# Replacements in a minibinder against a DUF3006 domain-containing protein

Target, a DUF3006 domain-containing protein: MKKIKGIIDRFEEGFAVVEIEGKTKDYPKGIFPREIQIGDVVYITGDKVEIDRRETKKLAKEIEDLMNEVWED

Starting binder: SKRLIIEEAVKKLSKAKNFTELIPEFTEFRKSHVKEARKRGMSKKEKKELREIFPEVMEEVMRKRGGSMGKFSPLLKQ

This is the structural model for those sequences.
Amino acid sequence: MKKIKGIIDRFEEGFAVVEIEGKTKDYPKGIFPREIQIGDVVYITGDKVEIDRRETKKLAKEIEDLMNEVWED
Amino acid sequence: SKRLIIEEAVKKLSKAKNFTELIPEFTEFRKSHVKEARKRGMSKKEKKELREIFPEVMEEVMRKRGGSMGKFSPLLKQ
């Protein structure tokens, strides 16, 4: 089965909105782990979802570095 | 004022289409404000104010997206 990689973009009533290749798609919130948060990197295979915690940490670290960069001049 | 800056920034950034578009837009917002403050010699007070404004903007944007700063809380440690 093909895994689809996405980033959690936002939550709406009953749905998680997932960014996939620059576009968003709505998924029933119930297919996601309860601890799911905006910015989590996920793999979706049919109706099953895994959080990629390593990639999520990498993304969070990259964002943290960007946020701190403004003060380093 | 601080509140006005926050309200306007949240309004603009809430229009971002997706998460990966939001991040560079927030980065540019912050860089622009720091650059302008540095042109004025960025006092200790101005730096403190910006350090408070930036996390508040992102926190509110995330709240409007149905989330929180959760895993991004380290971003508040500048």
């Amino acid at each position: 089965m093909k895994k689809i990689k996405g980033i959690i973009d936002r939550f709406e009533e009953g749905f998680a909105v997932v960014e996939i290749e620059g576009k968003t798609k709505d998924y029933p919130k119930g297919i996601f782990p309860r601890e799911i948060q905006i910015g989590d990197v996920v793999y979706i295979t049919g109706d099953k979802v895994e959080i990629d915690r390593r990639e999520t940490k990498k993304l969070a670290k990259e964002i943290e570095d960007l946020m701190n960069e403004v003060w380093e001049d | 004022s601080k509140r006005l800056i926050i309200e306007e920034a949240v309004k603009k950034l809430s229009k971002a289409k997706n998460f990966t578009e939001l991040i560079p837009e927030f980065t540019e917002f912050r860089k622009s404000h720091v650059k302008e403050a540095r042109k004025r010699g960025m006092s200790k007070k101005e730096k403190k104010e910006l350090r408070e404004i930036f996390p508040e903007v992102m926190e509110e944007v995330m709240r409007k997206r149905g989330g929180s700063m959760g895993k991004f809380s380290p971003l508040l440690k500048q």

All structures, and all effects of replacements on binding, are computed rather than measured.

## F26E+R38P+L75I

In the starting binder, F26 rests against target M67, R38 forms a salt bridge with target D73, and L75 contacts target E64. The predicted outcome of F26E+R38P+L75I is a large decline in binding.

The variant cannot be placed reliably on the target. A charge beside a hydrophobic residue and a proline within a helix are both plausible causes, but neither is isolated.

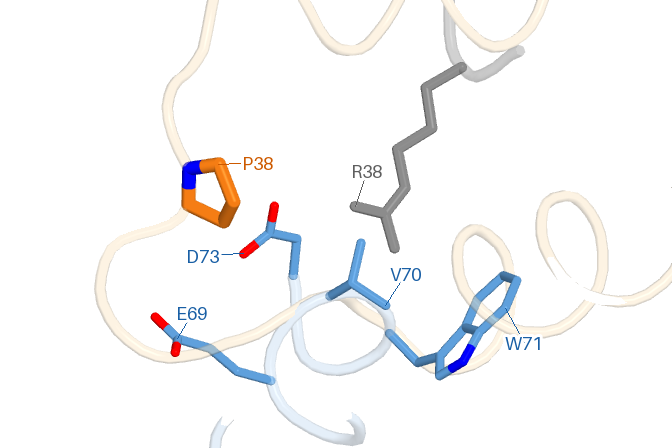
R38P laid onto the earlier pose, with the old side chain gray, the new one orange, and target E69, V70, W71 and D73 blue. Only one of the repeated predictions is pictured each time, with dashes for its possible hydrogen bonds; a bond that most other predictions lack is treated as absent in the text.

## K47N

Binder K47, in helix 3, lies against target W71. With K47N, predicted binding is looser than that of the running best, still the starting design.

N47 makes no lasting target contact, probably because asparagine is too short to reach the tryptophan ring.

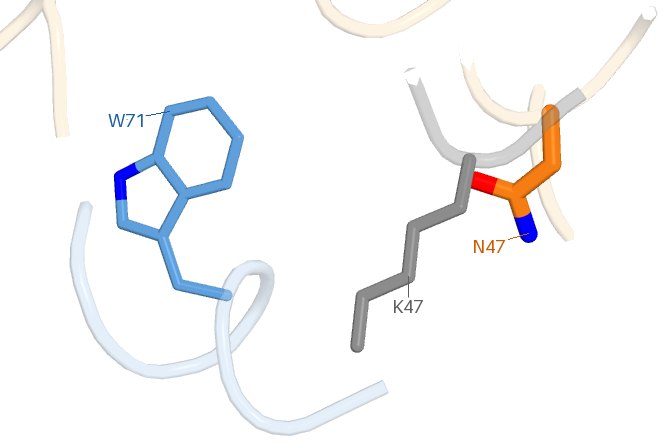
K47N beside target W71.

## T27W+K71I+L75F

Binder T27 grazes target L66, and binder L75 contacts target E64. Binder K71 hydrogen-bonds to target Q37 and the I38 backbone, pairs with D40 and touches T56. Against T27W+K71I+L75F, the running best is expected to remain the better binder.

W27 meets target L66, M67 and E69, while I71 and F75 both reach target A60 and I63. However, existing contacts disappear, including binder F19 with target I63, so the added bulk may disturb neighbouring packing.

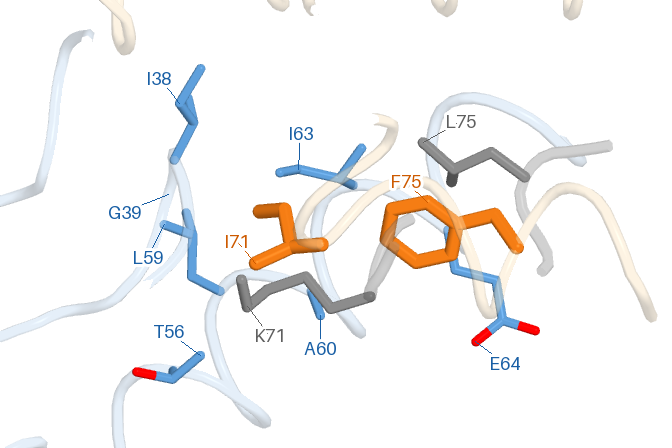
K71I+L75F with target residues including G39, L59, A60, I63 and E64.

## T27V+R38K+K71P

This step replaces binder T27, near target L66, along with R38 and K71, the salt-bridge partners of target D73 and D40. Predicted binding improves, and T27V+R38K+K71P becomes the running best.

V27 contacts target M67, P71 sits against target G39 and T56, and K38 only skims the target's C-terminus. The polar contacts of K71 are evidently dispensable here. Valine may add hydrophobic contact and proline may stiffen its loop, but their contributions cannot be separated.

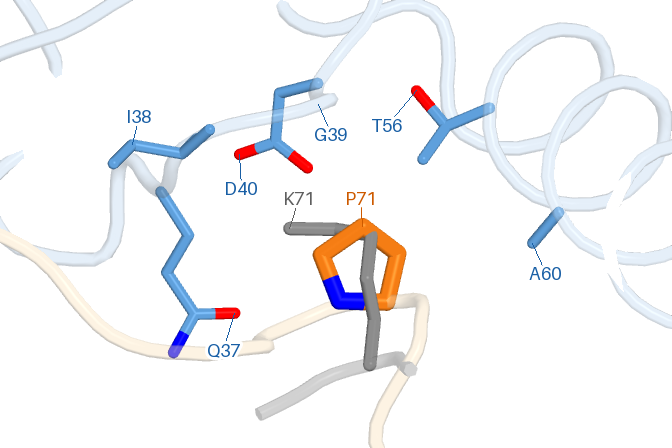
K71P with target Q37, I38, G39, D40, T56 and A60.

## P55A

Binder P55 sits in helix 3 without a stable target contact. For P55A, binding is expected to rise, and the replacement is carried forward.

A55 also stays off the target, although binder M42 now reaches target W71. Alanine restores the backbone NH that proline lacks, so the gain plausibly comes from a more regular helix.

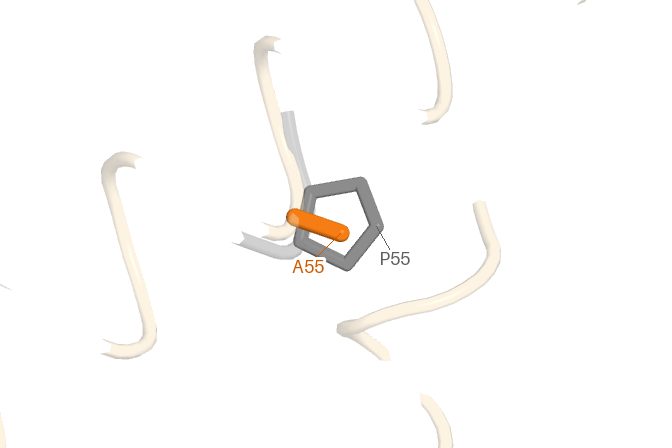
P55A, with no target residue close enough to draw.

## K38V+M42L+M69W

Binder K38 now hydrogen-bonds to the backbone of target E72. In the binder's loops, M42 contacts target W71 and M69 brushes target I38. Compared with the running best, K38V+M42L+M69W produces looser predicted binding.

Neither V38 nor L42 holds a contact, and W69 only grazes target I38 and I63. The binder probably gives up some grip on the target's C-terminus for little in return.

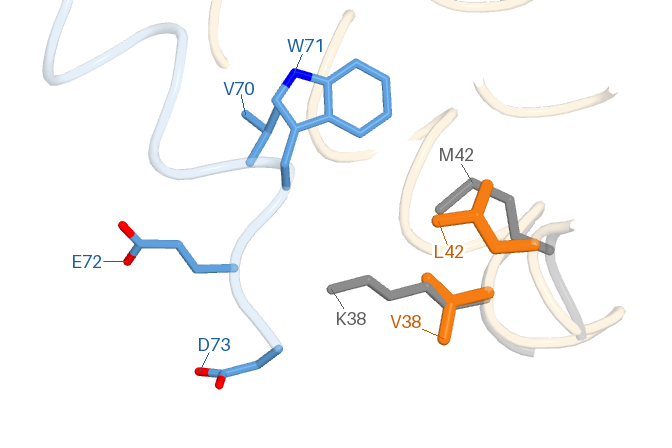
K38V+M42L with target V70, W71, E72 and D73.

## R30Y+K31T+M69I

Binder R30 lies across target M67 and V70 and hydrogen-bonds to the M67 backbone. Binder K31 also touches V70, and M69 is near target I38. The computed outcome of R30Y+K31T+M69I is a steep decline.

Y30 retains the packing partners and hydrogen-bonds to target W71, T31 stays on target V70, and I69 makes no stable contact. Binder F19, V27 and F54 each lose contacts, suggesting that the rigid ring may crowd the interface, though it is not tested alone.

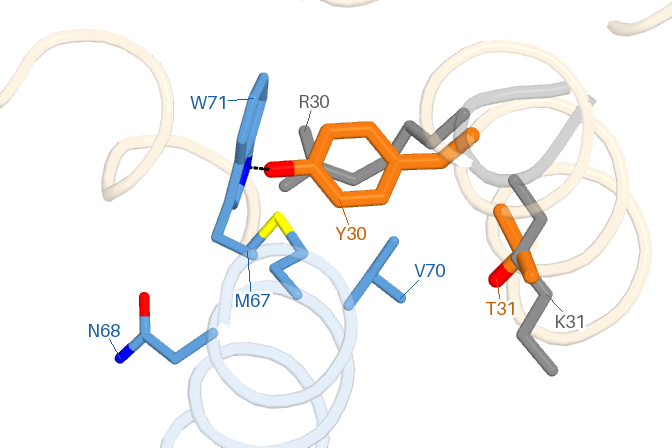
R30Y+K31T with target M67, N68, V70 and W71.

## R30M

Here binder R30, on target M67 and V70, is replaced alone. R30M is predicted to bind far more tightly than the running best and takes its place.

M30 keeps both partners without the backbone hydrogen bond. Binder L50 gains target W71, and binder P71 moves onto target A60 and I63. A flexible, uncharged side chain probably suits this hydrophobic patch better than arginine, whose charge is costly to bury.

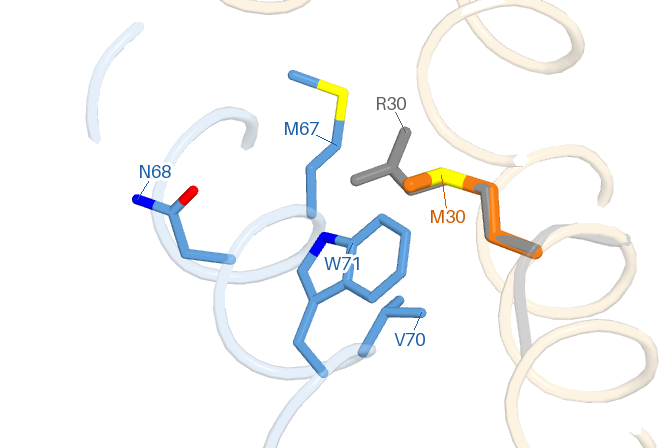
R30M with target M67, N68, V70 and W71.

## F19Y

Binder F19 nestles among target I7, I38, G39 and I63, while its backbone hydrogen-bonds to target D9 and E19. If F19Y is made, the running best is expected to remain the stronger binder.

Y19 has the same contacts, so these do not explain the loss. One possibility is that its hydroxyl is poorly accommodated in a largely nonpolar pocket.

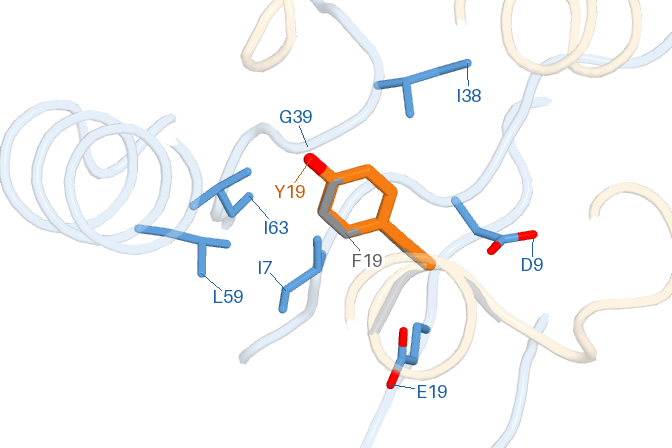
F19Y with target residues including I7, I38, G39 and I63.

## M30F+F54N+F72I

Binder M30 contacts target M67 and V70, F54 contacts target W71, and F72 contacts target I63 and M67. Modelled binding with M30F+F54N+F72I worsens sharply.

F30 and I72 both lose target M67, and N54 hardly reaches W71. Thinner hydrophobic coverage along the target helix is the likely cause.

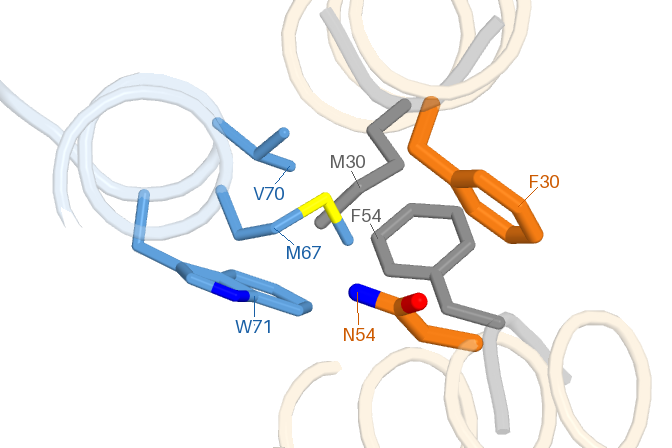
M30F+F54N with target M67, V70 and W71.

## K47E

Binder K47 still leans on target W71. For K47E, binding is expected to hold, and the running best keeps lysine.

E47 preserves the contact, although binder L50 loses its own with W71. Taken with K47N, this suggests that reach matters more than charge at this position.

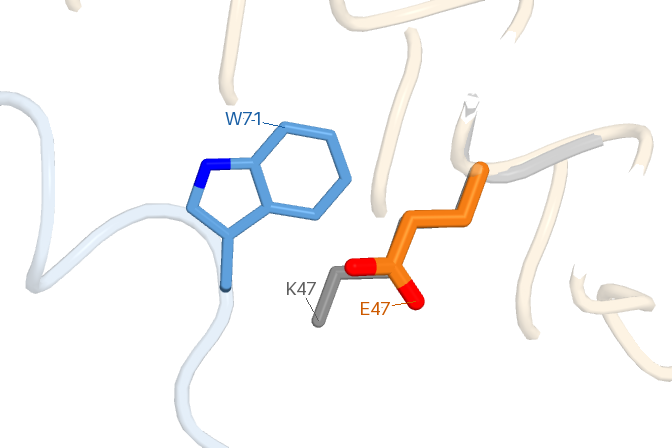
K47E beside target W71.

## E59K

Binder E59, in helix 3, has no persistent partner on the target. E59K produces roughly equivalent predicted binding and is not retained.

K59 likewise stays clear of the target, which probably explains why the charge reversal is tolerated.

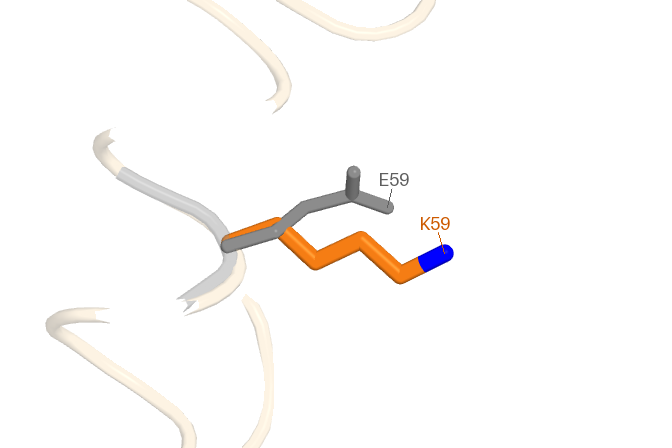
E59K, with no target residue close enough to draw.

## G67V

Binder G67 lies in a loop, in glancing contact with target I38. The predicted outcome of G67V is a large decline.

The binder shifts, leaving V67 near target D9, and binder N18 and F19 lose hydrogen bonds to target G22 and E19, respectively. The loop may need glycine's small size or its access to backbone angles that valine disfavors.

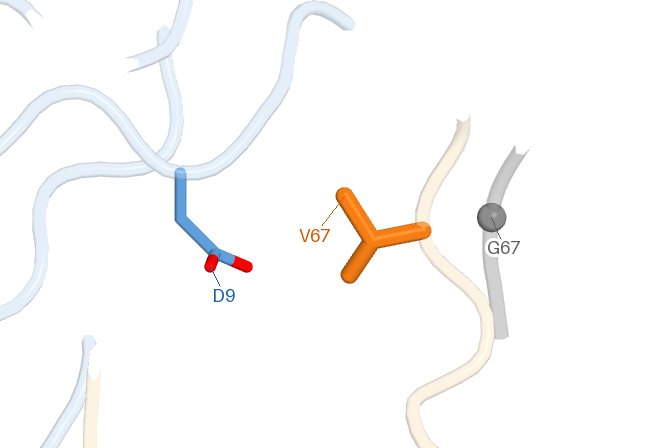
G67V near target D9, with the old binder laid onto the new pose.

## K38R

In the running best, K38 hydrogen-bonds to the backbone of target W71 and pairs with target D73. K38R, which restores the starting residue, is predicted to be about indistinguishable from it and is not adopted.

R38 keeps the hydrogen bond and rests against D73. Either long, basic side chain appears to serve at this acidic terminus.

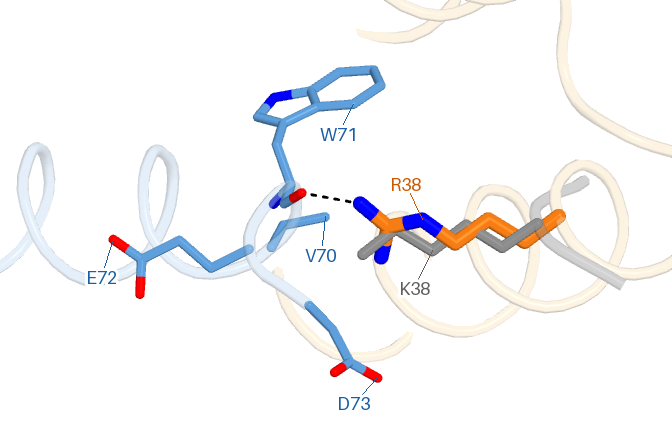
K38R with target V70, W71, E72 and D73.

## K47R+L50V+R65W

Binder K47 and L50 contact target W71. Binder R65 engages a target strand, forming a salt bridge with D9, lying against R10 and hydrogen-bonding to the D9 and F11 backbones. Against K47R+L50V+R65W, the running best is expected to be by far the better binder.

No dependable bound arrangement emerges. Tryptophan cannot reproduce arginine's salt bridge, making R65W a likely contributor, though the other replacements may share the blame.

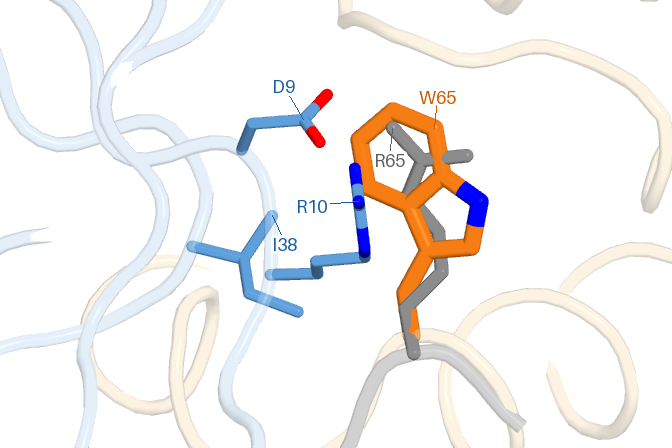
R65W laid onto the earlier pose, with target D9, R10 and I38.

## T20S

Binder T20 sits against target E19 and hydrogen-bonds to it through both backbone and side chain. Predicted binding with T20S holds, and the running best is unchanged.

S20 loses the packing but keeps the hydrogen bonds, suggesting that the hydroxyl matters more than threonine's methyl group.

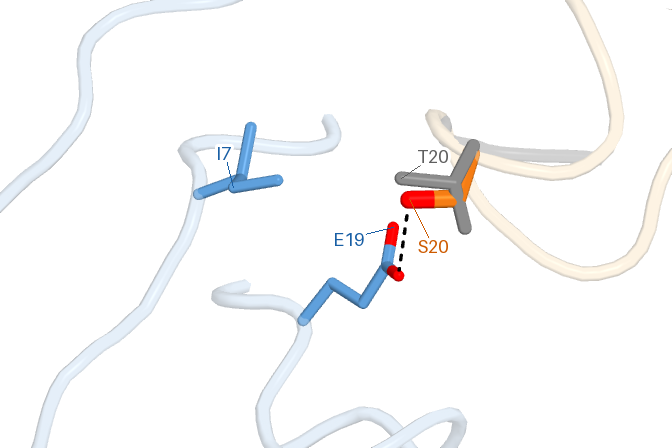
T20S with target I7 and E19.

## F26L+F54S+G66P

Binder F26 and F54 contact target M67 and W71, respectively, while the loop residue G66 skims target F11 and I38. For F26L+F54S+G66P, binding is expected to fall a long way.

The binder shifts position. L26 retains M67, but S54 only brushes target M67 and W71, and P66 grazes target R10. Binder M30 also loses M67. Both the missing aromatic rings and a constrained loop could contribute.

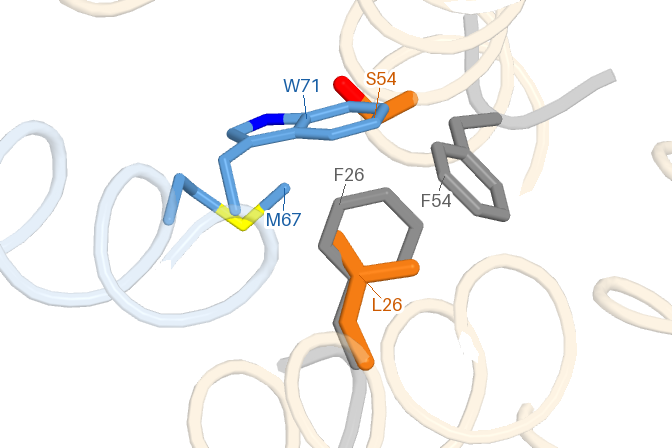
F26L+F54S with target M67 and W71.

## T20Y+R51W+K77R

Binder T20 hydrogen-bonds to target E19, R51 lies against target W71, and K77 pairs with target E64. Compared with the running best, T20Y+R51W+K77R produces much looser predicted binding.

W51 and R77 keep those contacts. Y20 touches target I7 and E19 but loses the hydrogen bonds, and neighbouring binder N18 and F19 lose theirs to target G22 and E19. This points to tyrosine's bulk, without isolating it.

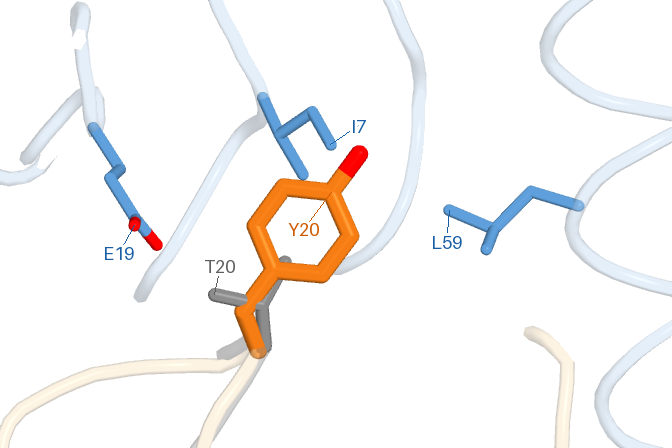
T20Y with target I7, E19 and L59.

## M62V+R65E+S68K

Binder M62 contacts target I38, R65 engages target D9, R10 and F11, and S68 lies near target Q37. The computed outcome of M62V+R65E+S68K is a severe decline.

The binder adopts a different pose, with K68 on target I38 and neither V62 nor E65 in lasting contact. Glutamate may be repelled by target D9, and valine may be too short to stand in for methionine.

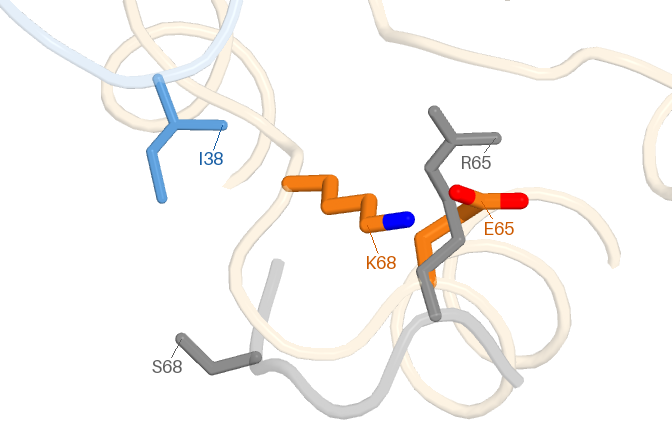
R65E+S68K near target I38, with the old binder laid onto the new pose.

## T27V+R30M+R38K+P55A+K71P

The best design overall carries these five replacements and is predicted to bind far better than the starting design, through a confidently modelled interface.

Final binder: SKRLIIEEAVKKLSKAKNFTELIPEFVEFMKSHVKEAKKRGMSKKEKKELREIFAEVMEEVMRKRGGSMGPFSPLLKQ

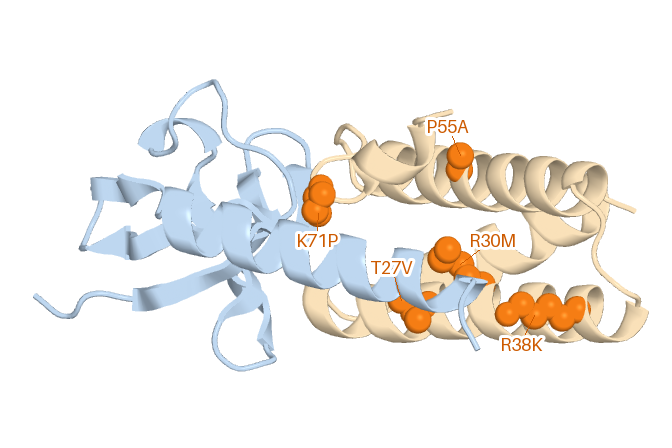
The final complex, with the target pale blue, the binder pale orange, and side chains that differ from the start as orange spheres.

## What the target wants from a binder

The predictions favor hydrophobic coverage of target I63, M67, V70 and W71, supplied by binder I23, F26, M30, V34, L50, F54, P71 and F72, among others. Methionine at binder position 30 gives the clearest single gain, whereas combinations placing an aromatic ring there, or removing F54, fare badly. Binder position 47 appears to need enough length to reach target W71, with either charge accepted.

At the target's strands, the predictions favor phenylalanine over tyrosine at binder position 19 and a small hydroxyl-bearing residue at 20, facing target E19. They also support keeping binder R65 opposite target D9, although that evidence comes from combined replacements. Near target D73, lysine or arginine suits binder position 38.

For the binder's own structure, the predictions favor alanine over proline at helical position 55 and glycine over valine at loop position 67. They argue against adding bulk simply to gain contacts, particularly where it displaces the packing and hydrogen bonds of binder N18, F19 and T20.